# Substitutions in an antibody Fv against a DUF6457 protein

The target was a DUF6457 domain-containing protein from Actinomycetes, possibly a single domain of it.

Target sequence: MSTYPPGLDRWADELAPALGLSQADVPTEVLLDVTRDVAHAVLRPAGPITTYLIGLAVANGMSVEDAAARVHELVKAKEAG

Starting heavy and light chains, each numbered sequentially: VH: EVQLQQSGPELVKPGASVKMSCKASGYTFTFHDMHWVKQKPGQGLEWIGYIDPKTGKTKYNEKFKGKATLTSDKSSSTAYMELSSLTSEDSAVYYCARDDPLDYWGQGTLVTVSA VL: DIVMTQSPATLSVTPGDRVSLSCRASQSIMNYLHWYRQKSHESPRLLIKYASTLESGIPSRFSGSGSGSDFTLSINSVEPEDVGVYYCQNSYTSVSTFGSGTKLEIK

Computed backbone of the complex, before any changes:
Amino acid sequence: MSTYPPGLDRWADELAPALGLSQADVPTEVLLDVTRDVAHAVLRPAGPITTYLIGLAVANGMSVEDAAARVHELVKAKEAG
Amino acid sequence: EVQLQQSGPELVKPGASVKMSCKASGYTFTFHDMHWVKQKPGQGLEWIGYIDPKTGKTKYNEKFKGKATLTSDKSSSTAYMELSSLTSEDSAVYYCARDDPLDYWGQGTLVTVSA
Amino acid sequence: DIVMTQSPATLSVTPGDRVSLSCRASQSIMNYLHWYRQKSHESPRLLIKYASTLESGIPSRFSGSGSGSDFTLSINSVEPEDVGVYYCQNSYTSVSTFGSGTKLEIK
């Protein structure tokens, strides 16, 4: 059923309380898609940087879908130019 | 157990094309890019490119653009490489390898181009 | 493209020797550097990932160090089965490159 390793959900369930976060629906597939897109188009280490910045944007009120879409658009512009 | 099983050796004539396969098992095929690597007899490793089986996106070493074409089939967990307009310079062993990093390699496909 | 330069081209040693193989990148690649060994008539095998992390199943006599552009693979006591060609590989960008290899021989 999952399109990604189920161990990632178990890890998120462990990590969230360790960081003082309540149980949250982690958008794992969206984050993985953005990470692959950025790694392919920019640099491999840009993945972690991007996911961190998405987290800040979401904490400030942006939806994760909107944040991811903006990243994908920047990647498209970079691949075109 | 992760395995990459490549198709058998090919003996082909100059000017022809050849298409080889790399069947993946023991992991979810779409989770990893599949890379292809050339090695001429007695020589080093030369990176050809990769395919992302989830999206079909590819990236090629500039040297192999127009020579190699990478495709995949999600339903059979198989990656393919086609080499076109073969010359003696294409005689080599070709490996598939799963990234990142290249932790599992196929056994190699020997291509011999003989006039 | 990022050029990976390996030295020496060939290294002849006696069992028990400590050896170091060099790999240099033409620009910083952080720790996105991996080491492989290829024995005669075999596929390459991953030894060390991300500059210094030993792959599961690889003997502890192998180690990797370095970051940025200057990397070293060390074998602290060479054994006869270590004969082969050692390659470094950059995965920093979507265009990957291998070094030309270092052949390790036993005298």
């Amino acid at each position: 059923m999952s399109t990604y390793p189920p161990g990632l959900d178990r890890w998120a369930d462990e990590l969230a309380p360790a960081l003082g976060l309540s149980q949250a629906d982690v958008p794992t597939e969206v984050l993985l898609d953005v990470t692959r897109d950025v790694a392919h188009a920019v640099l491999r280490p840009a993945g972690p940087i991007t996911t961190y910045l998405i987290g800040l944007a979401v904490a400030n009120g942006m939806s994760v879908e909107d944040a991811a879409a903006r990243v994908h658009e920047l990647v498209k512009a970079k691949e075109a130019g | 157990e992760v395995q990459l099983q490549q198709s058998g050796p090919e003996l082909v004539k100059p000017g022809a094309s050849v298409k080889m396969s790399c069947k993946a098992s023991g992991y979810t095929f779409t989770f990893h890019d599949m890379h292809w690597v050339k090695q001429k007899p007695g020589q080093g490793l030369e990176w050809i490119g990769y395919i992302d089986p989830k999206t079909g996106k590819t990236k090629y070493n500039e040297k192999f653009k127009g020579k190699a074409t990478l495709t995949s089939d999600k339903s059979s967990s198989t990656a393919y490489m086609e080499l076109s307009s073969l010359t003696s310079e294409d005689s080599a062993v070709y490996y598939c390898a799963r990234d990142d990093p290249l932790d599992y390699w196929g056994q190699g496909t020997l291509v011999t181009v003989s006039a | 493209d990022i050029v990976m330069t390996q030295s020496p081209a060939t290294l002849s040693v006696t069992p028990g020797d400590r050896v170091s193989l060099s790999c240099r990148a033409s620009q910083s690649i952080m720790n996105y550097l991996h080491w492989y060994r290829q024995k005669s008539h075999e596929s390459p095998r991953l030894l060390i990932k991300y500059a210094s992390t030993l792959e599961s199943g690889i003997p502890s006599r192998f180690s990797g160090s370095g970051s940025g552009s200057d990397f070293t693979l060390s074998i602290n006591s060479v054994e006869p089965e270590d004969v082969g060609v050692y390659y470094c590989q950059n995965s920093y960008t979507s265009v990957s490159t291998f070094g030309s290899g270092t052949k390790l021989e036993i005298k």

All structures and binding outcomes described here came from computation, and none was measured.

## Heavy H to L at position 32 and Y to W at position 50

The first candidate combined two substitutions. Heavy H32, in CDR-H1, had only grazed target R36, while heavy Y50, in CDR-H2, had rested against target H40. Together the substitutions were predicted to improve binding, and the candidate became the parent sequence.

Heavy L32 and W50 kept the same partners. The broader tryptophan ring may have covered the histidine better, but neither change was tested alone, so neither could be credited.

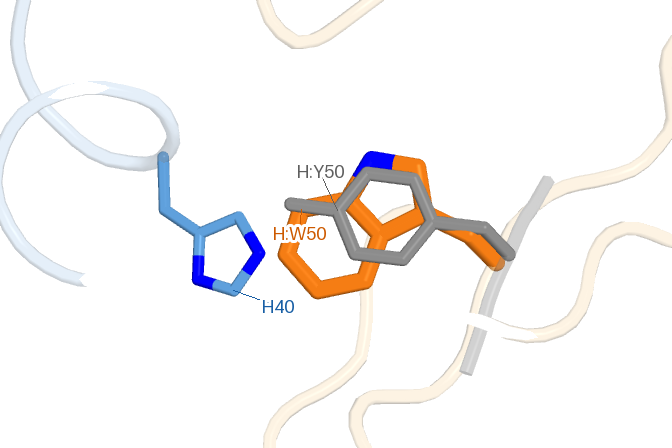
Heavy Y to W at position 50 beside target H40, with the old side chain gray, the new one orange and target residues blue. These views use one predicted model apiece and draw its polar contacts as dashes; some don't hold up in repeat predictions, and the text doesn't count them.

## Heavy D to V at position 33

Heavy D33, in CDR-H1, had formed a salt bridge with target R36 and had both hydrogen-bonded to and packed against target H40. Valine was predicted to impair binding severely, and the parent sequence was kept.

No reliable bound structure emerged. Valine can make neither polar interaction, which suggested that the site depended on aspartate's particular fit between these helical residues.

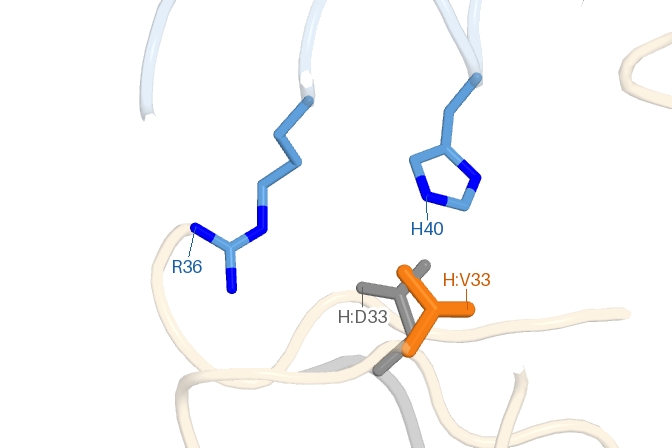
Heavy D to V at position 33, with target R36 and H40.

## Light S to I at position 91 and S to R at position 94

Both serines lay in CDR-L3. Light S91 had hydrogen-bonded through its backbone to target R44, and light S94 had packed against target H40 and hydrogen-bonded to its backbone. The pair of substitutions was predicted to impair binding and was dropped.

The candidate could not be placed confidently on the target. Larger side chains may have crowded the loop, though their separate effects were unresolved.

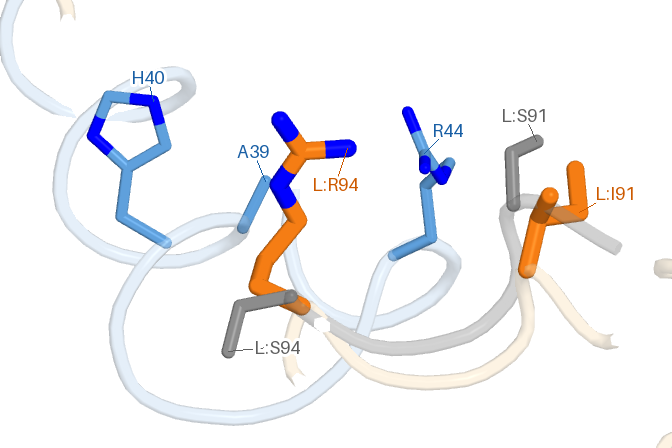
Light S to I at position 91 and S to R at position 94, with target A39, H40 and R44.

## Heavy K to G at position 54

From CDR-H2, heavy K54 had made salt bridges to target E29 and target D33. With glycine in its place, predicted binding was impaired, so the lysine stayed.

Heavy G54 had no lasting contact with the target. The likely cost was the removal of a long, positive side chain from an acidic patch of helix.

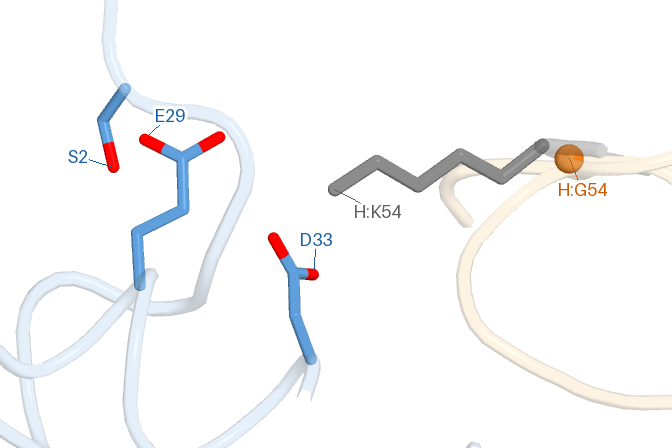
Heavy K to G at position 54, with target S2, E29 and D33.

## Heavy D to W at position 52

Heavy D52, also in CDR-H2, had packed against target R36 and H40 and formed a salt bridge with the arginine. Tryptophan was predicted to improve binding, and this candidate became the parent sequence.

Heavy W52 lay against target R36, D37 and H40. Nearby, heavy D99 switched its salt bridge from target R44 to R36, heavy K54 gained packing against target D33, and heavy T30 lost a backbone hydrogen bond to target R36. Aromatic rings pack well against arginine and histidine, and that broad contact probably outweighed the lost bonds, especially as other aspartates paired with the arginine.

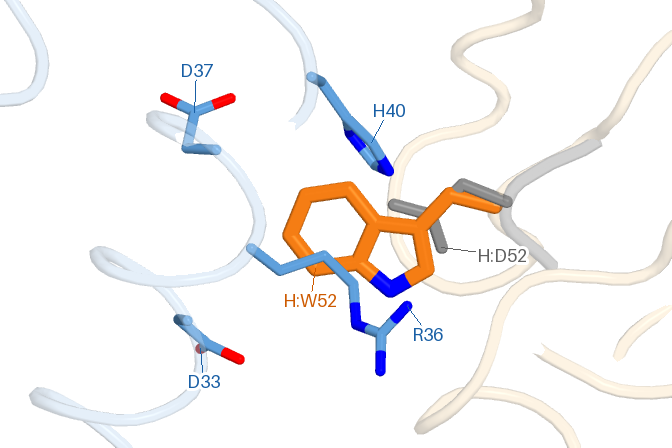
Heavy D to W at position 52, with target D33, R36, D37 and H40.

## Light S to R at position 94

This substitution was now made alone, replacing the serine that touched target H40 and hydrogen-bonded to its backbone. It was predicted to impair binding and was not retained.

Light R94 packed against target A39 and H40, but the hydrogen bond disappeared and its positive charge sat near target R44. The missing bond probably hurt, and repulsion may have added to the cost.

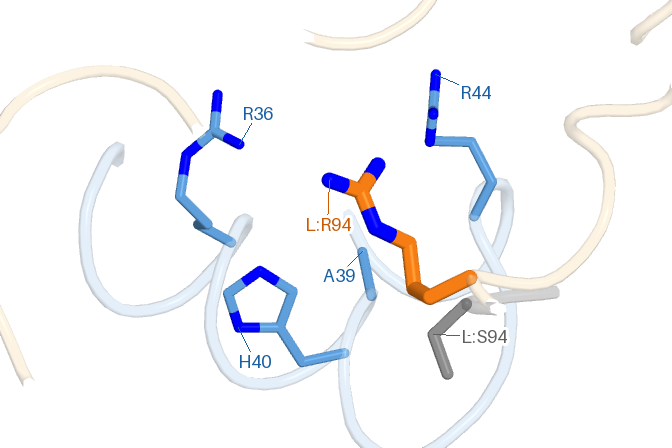
Light S to R at position 94, with target R36, A39, H40 and R44.

## Heavy T to H at position 28

Heavy T28, in CDR-H1, had only brushed M1, S2 and T3 at the target's N-terminus. Histidine was predicted to leave binding essentially unchanged, and the parent sequence stood.

Heavy H28 packed against target T3, a contact apparently too limited to matter.

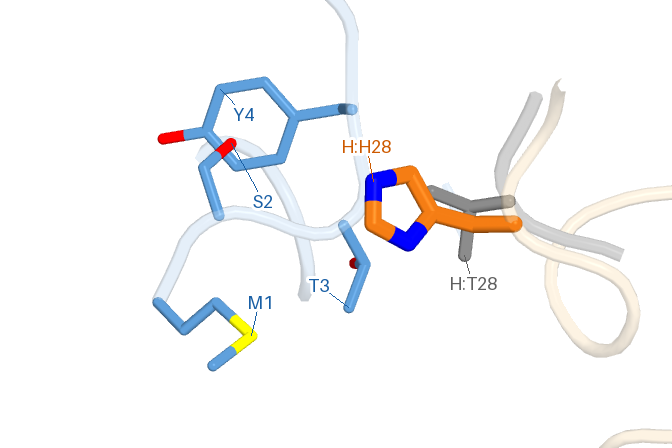
Heavy T to H at position 28, with target M1, S2, T3 and Y4.

## Light S to T at position 94

This candidate added a methyl group to light S94, the serine bonded to the backbone of target H40. The prediction was for impaired binding, so serine remained.

Light T94 packed against target H40 and A41 but lost the hydrogen bond, despite retaining a hydroxyl. Its branched side chain may have turned that group away. As with arginine, new packing did not appear to repay the lost bond.

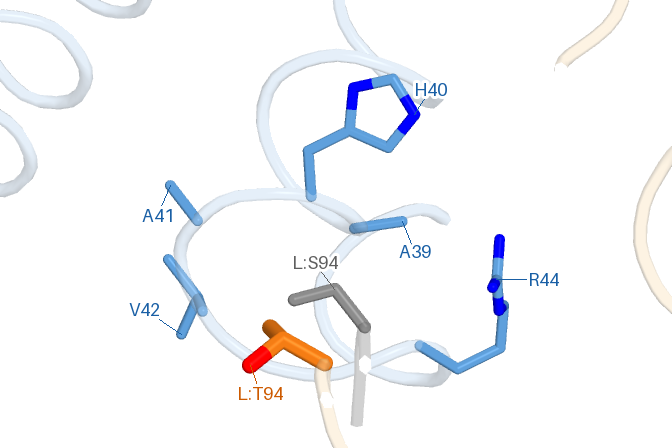
Light S to T at position 94, with target A39, H40, A41, V42 and R44.

## Heavy D to E at position 33

Glutamate preserved the charge of heavy D33 while lengthening a side chain that had bonded to and packed against target R36 and H40. Predicted binding was greatly impaired, and the candidate was rejected.

Heavy E33 kept the salt bridge to target R36 and the hydrogen bond to H40, and even added a salt bridge to target R44, although the close packing was gone. These contacts did not readily explain so large a loss. The site seemed to need aspartate's length as well as its charge.

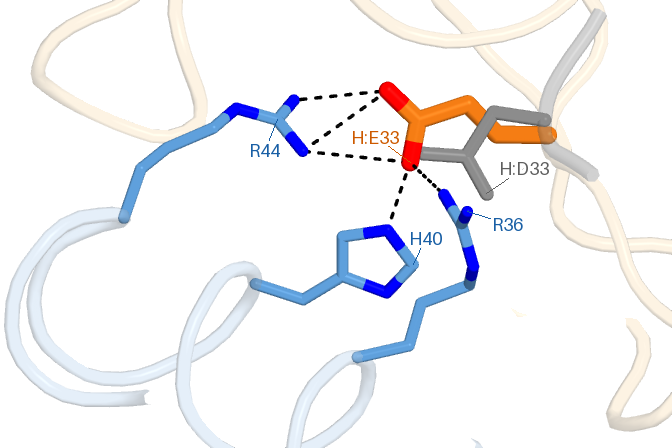
Heavy D to E at position 33, with target R36, H40 and R44.

## Heavy K to N at position 57

In the parent sequence, heavy K57 of CDR-H2 made salt bridges with target D37 and E79. Asparagine was predicted to impair binding and was not adopted.

Heavy N57 made only glancing contact with target E79. Shorter and uncharged, it presumably could not stand in for lysine between these acidic residues.

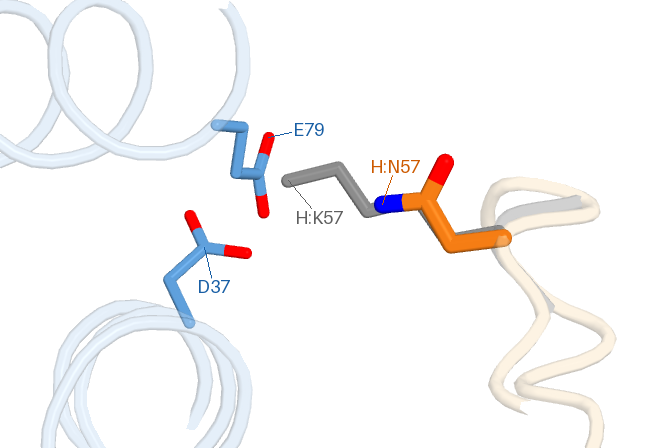
Heavy K to N at position 57, with target D37 and E79.

## Heavy D to V at position 33, with heavy W52 present

Valine was tried again, now in a parent sequence carrying heavy W52, where heavy D33 still engaged target R36 and H40. Once more it was predicted to impair binding severely and was discarded.

No dependable pose was found, suggesting that the tryptophan's packing had not made the aspartate dispensable.

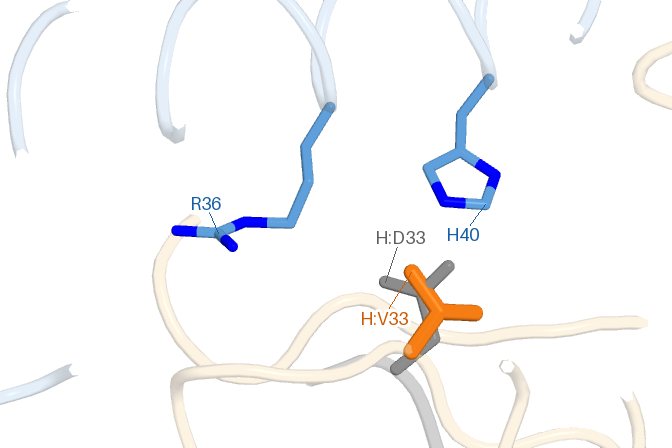
Heavy D to V at position 33, shown with target R36 and H40.

## Heavy D to G at position 99

Heavy D99, in CDR-H3, had formed a salt bridge with target R36 since the arrival of heavy W52. Changing it to glycine was predicted to impair binding, and the parent sequence was retained.

Heavy G99 made no persistent target contact. The lost charge pair was the simplest explanation, though a more flexible loop may also have contributed.

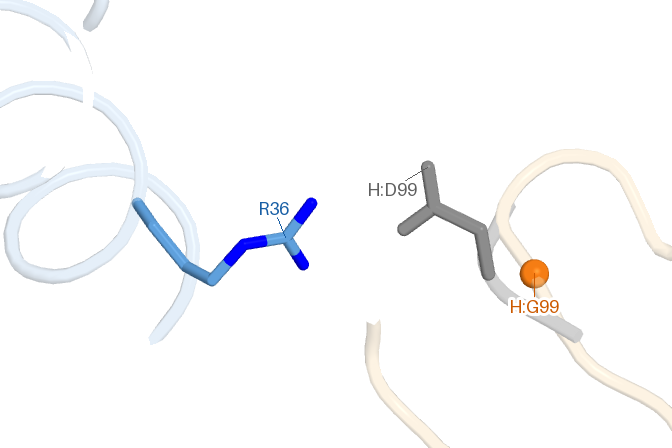
Heavy D to G at position 99, with target R36.

## Heavy D to Y at position 33

This candidate placed an aromatic ring with a hydroxyl where heavy D33 had met target R36 and H40. A large impairment of binding was predicted, and aspartate was kept.

The complex could not be modelled with confidence. Tyrosine can hydrogen-bond, but it was probably too bulky here and offered the arginine no negative charge.

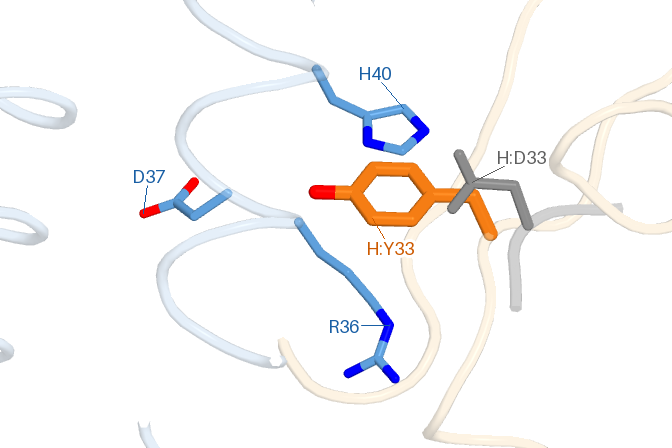
Heavy D to Y at position 33, with target R36, D37 and H40.

## Heavy L to V at position 32 and light Y to F at position 32

Heavy L32 had made slight contact with target R36, while light Y32, in CDR-L1, had packed against target R44 and P45. In combination, the substitutions were predicted to impair binding, and neither was carried forward.

Heavy V32 packed against target R36, and light F32 kept the tyrosine's partners. The contacts therefore revealed neither the cause nor which substitution was responsible.

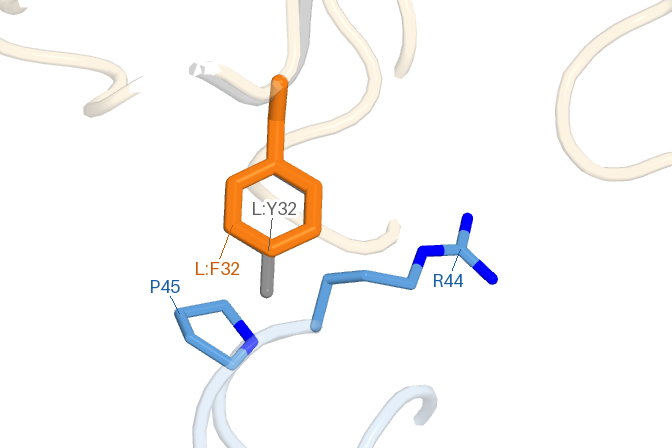
Light Y to F at position 32, with target R44 and P45.

## Heavy D to P at position 99

Proline replaced the CDR-H3 aspartate that paired with target R36. This substitution was predicted to impair binding, leaving the parent sequence in place.

Heavy P99 had no stable target contact, and neighboring heavy D100 lost its packing against target R44. Flexible glycine and rigid proline had both fared poorly, which pointed to the missing carboxylate as the shared cause.

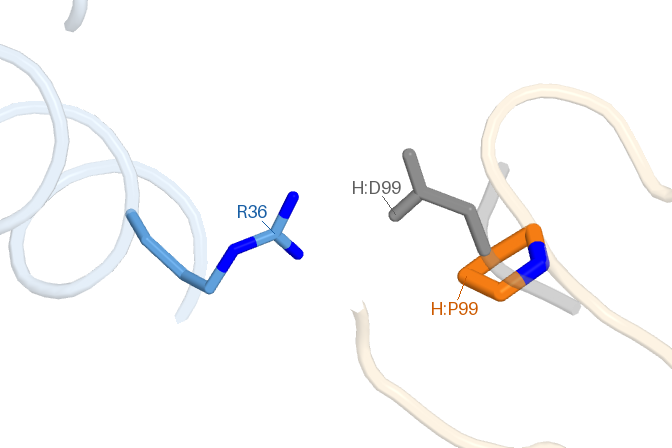
Heavy D to P at position 99, with target R36.

## Heavy D to W at position 33

Here tryptophan took the place of heavy D33, with its salt bridge to target R36 and hydrogen bond to target H40. Binding was predicted to be sharply impaired, and the candidate was set aside.

No trustworthy pose resulted. The same substitution had been favorable at heavy position 52, beside the same target residues, but position 33 apparently required a compact acid.

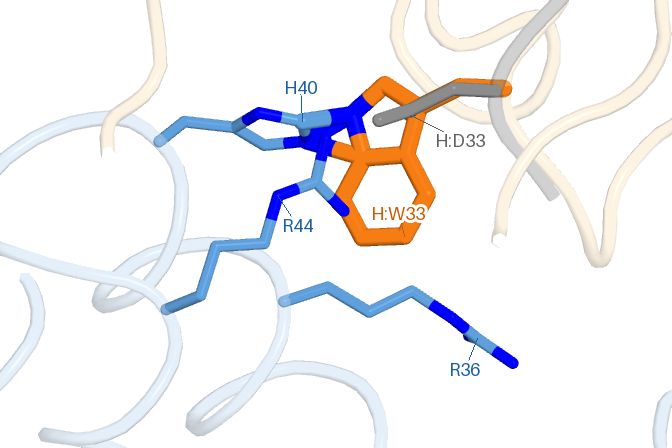
Heavy D to W at position 33, with target R36, H40 and R44.

## Heavy T to I at position 28

Isoleucine replaced the threonine that had lightly touched target M1, S2 and T3. It was predicted to improve binding and entered the parent sequence.

Heavy I28 packed along target S2, T3, Y4 and P5. Its nonpolar side chain probably suited the tyrosine and proline rings of this loop, which histidine had not engaged.

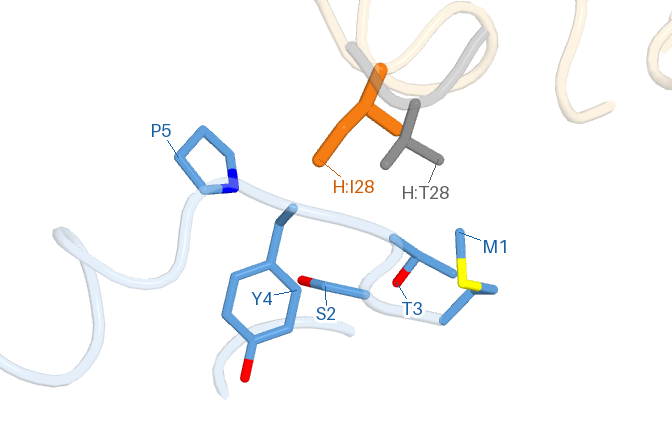
Heavy T to I at position 28, with target M1, S2, T3, Y4 and P5.

## Light S to A at position 96

Light S96, in CDR-L3, had made no consistent contact with the target. Removing its hydroxyl was predicted to improve binding, and the candidate became the parent sequence.

Light A96 made no steady contact either, so the interface offered no explanation. An indirect effect on the loop's shape was possible.

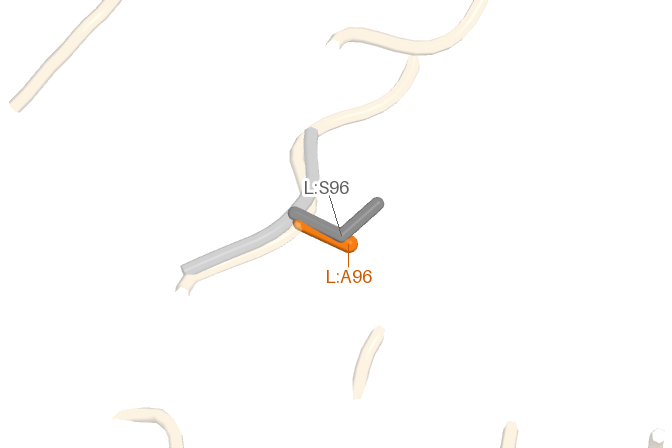
Light S to A at position 96, with no target residue close enough to be drawn.

## The resulting design and the target's preferences

The best design carried heavy I28, L32, W50 and W52 together with light A96. It was predicted to bind far better than the starting design, although confidence in its modelled interface was only moderate.

Final sequence: VH: EVQLQQSGPELVKPGASVKMSCKASGYIFTFLDMHWVKQKPGQGLEWIGWIWPKTGKTKYNEKFKGKATLTSDKSSSTAYMELSSLTSEDSAVYYCARDDPLDYWGQGTLVTVSA VL: DIVMTQSPATLSVTPGDRVSLSCRASQSIMNYLHWYRQKSHESPRLLIKYASTLESGIPSRFSGSGSGSDFTLSINSVEPEDVGVYYCQNSYTSVATFGSGTKLEIK

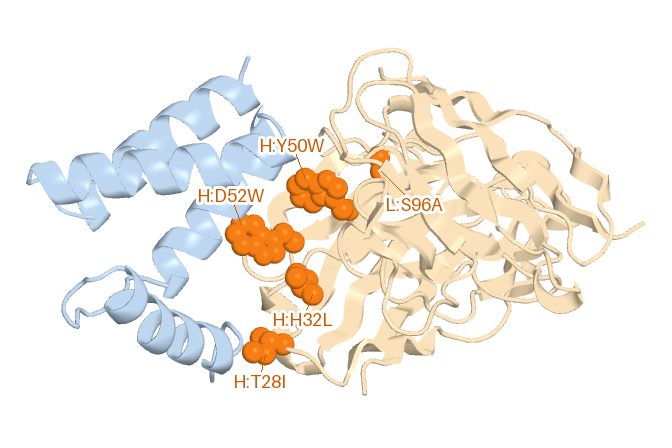
The whole final complex, with the target pale blue, the binder pale orange and side chains that differ from the start as orange spheres.

The predictions favored an interface centered on target R36 and H40. Aspartate at heavy position 33 was the strictest requirement, with even glutamate poorly tolerated, and a second aspartate at heavy 99 also served target R36. Tryptophan was favored at heavy 52, while heavy W50 covered target H40 but had been tested only alongside heavy L32.

Around this center, the predictions favored long, positive side chains at heavy 54 and 57, facing target E29, D33, D37 and E79. The target's N-terminal loop suited nonpolar packing from heavy I28, next to heavy F31. Target R44 paired with heavy D100 and the CDR-L3 backbone, while light M30, Y32 and Y92 packed against the stretch from target L43 to P45. Serine was preferred at light 94, where it could bond to the backbone of target H40, and alanine at light 96, for reasons that remained unclear.

The changes to avoid, according to the predictions, were replacing heavy D33, removing the charges at heavy 54, 57 or 99, and enlarging light S94, whether with a branched side chain or with a positive one near target R44.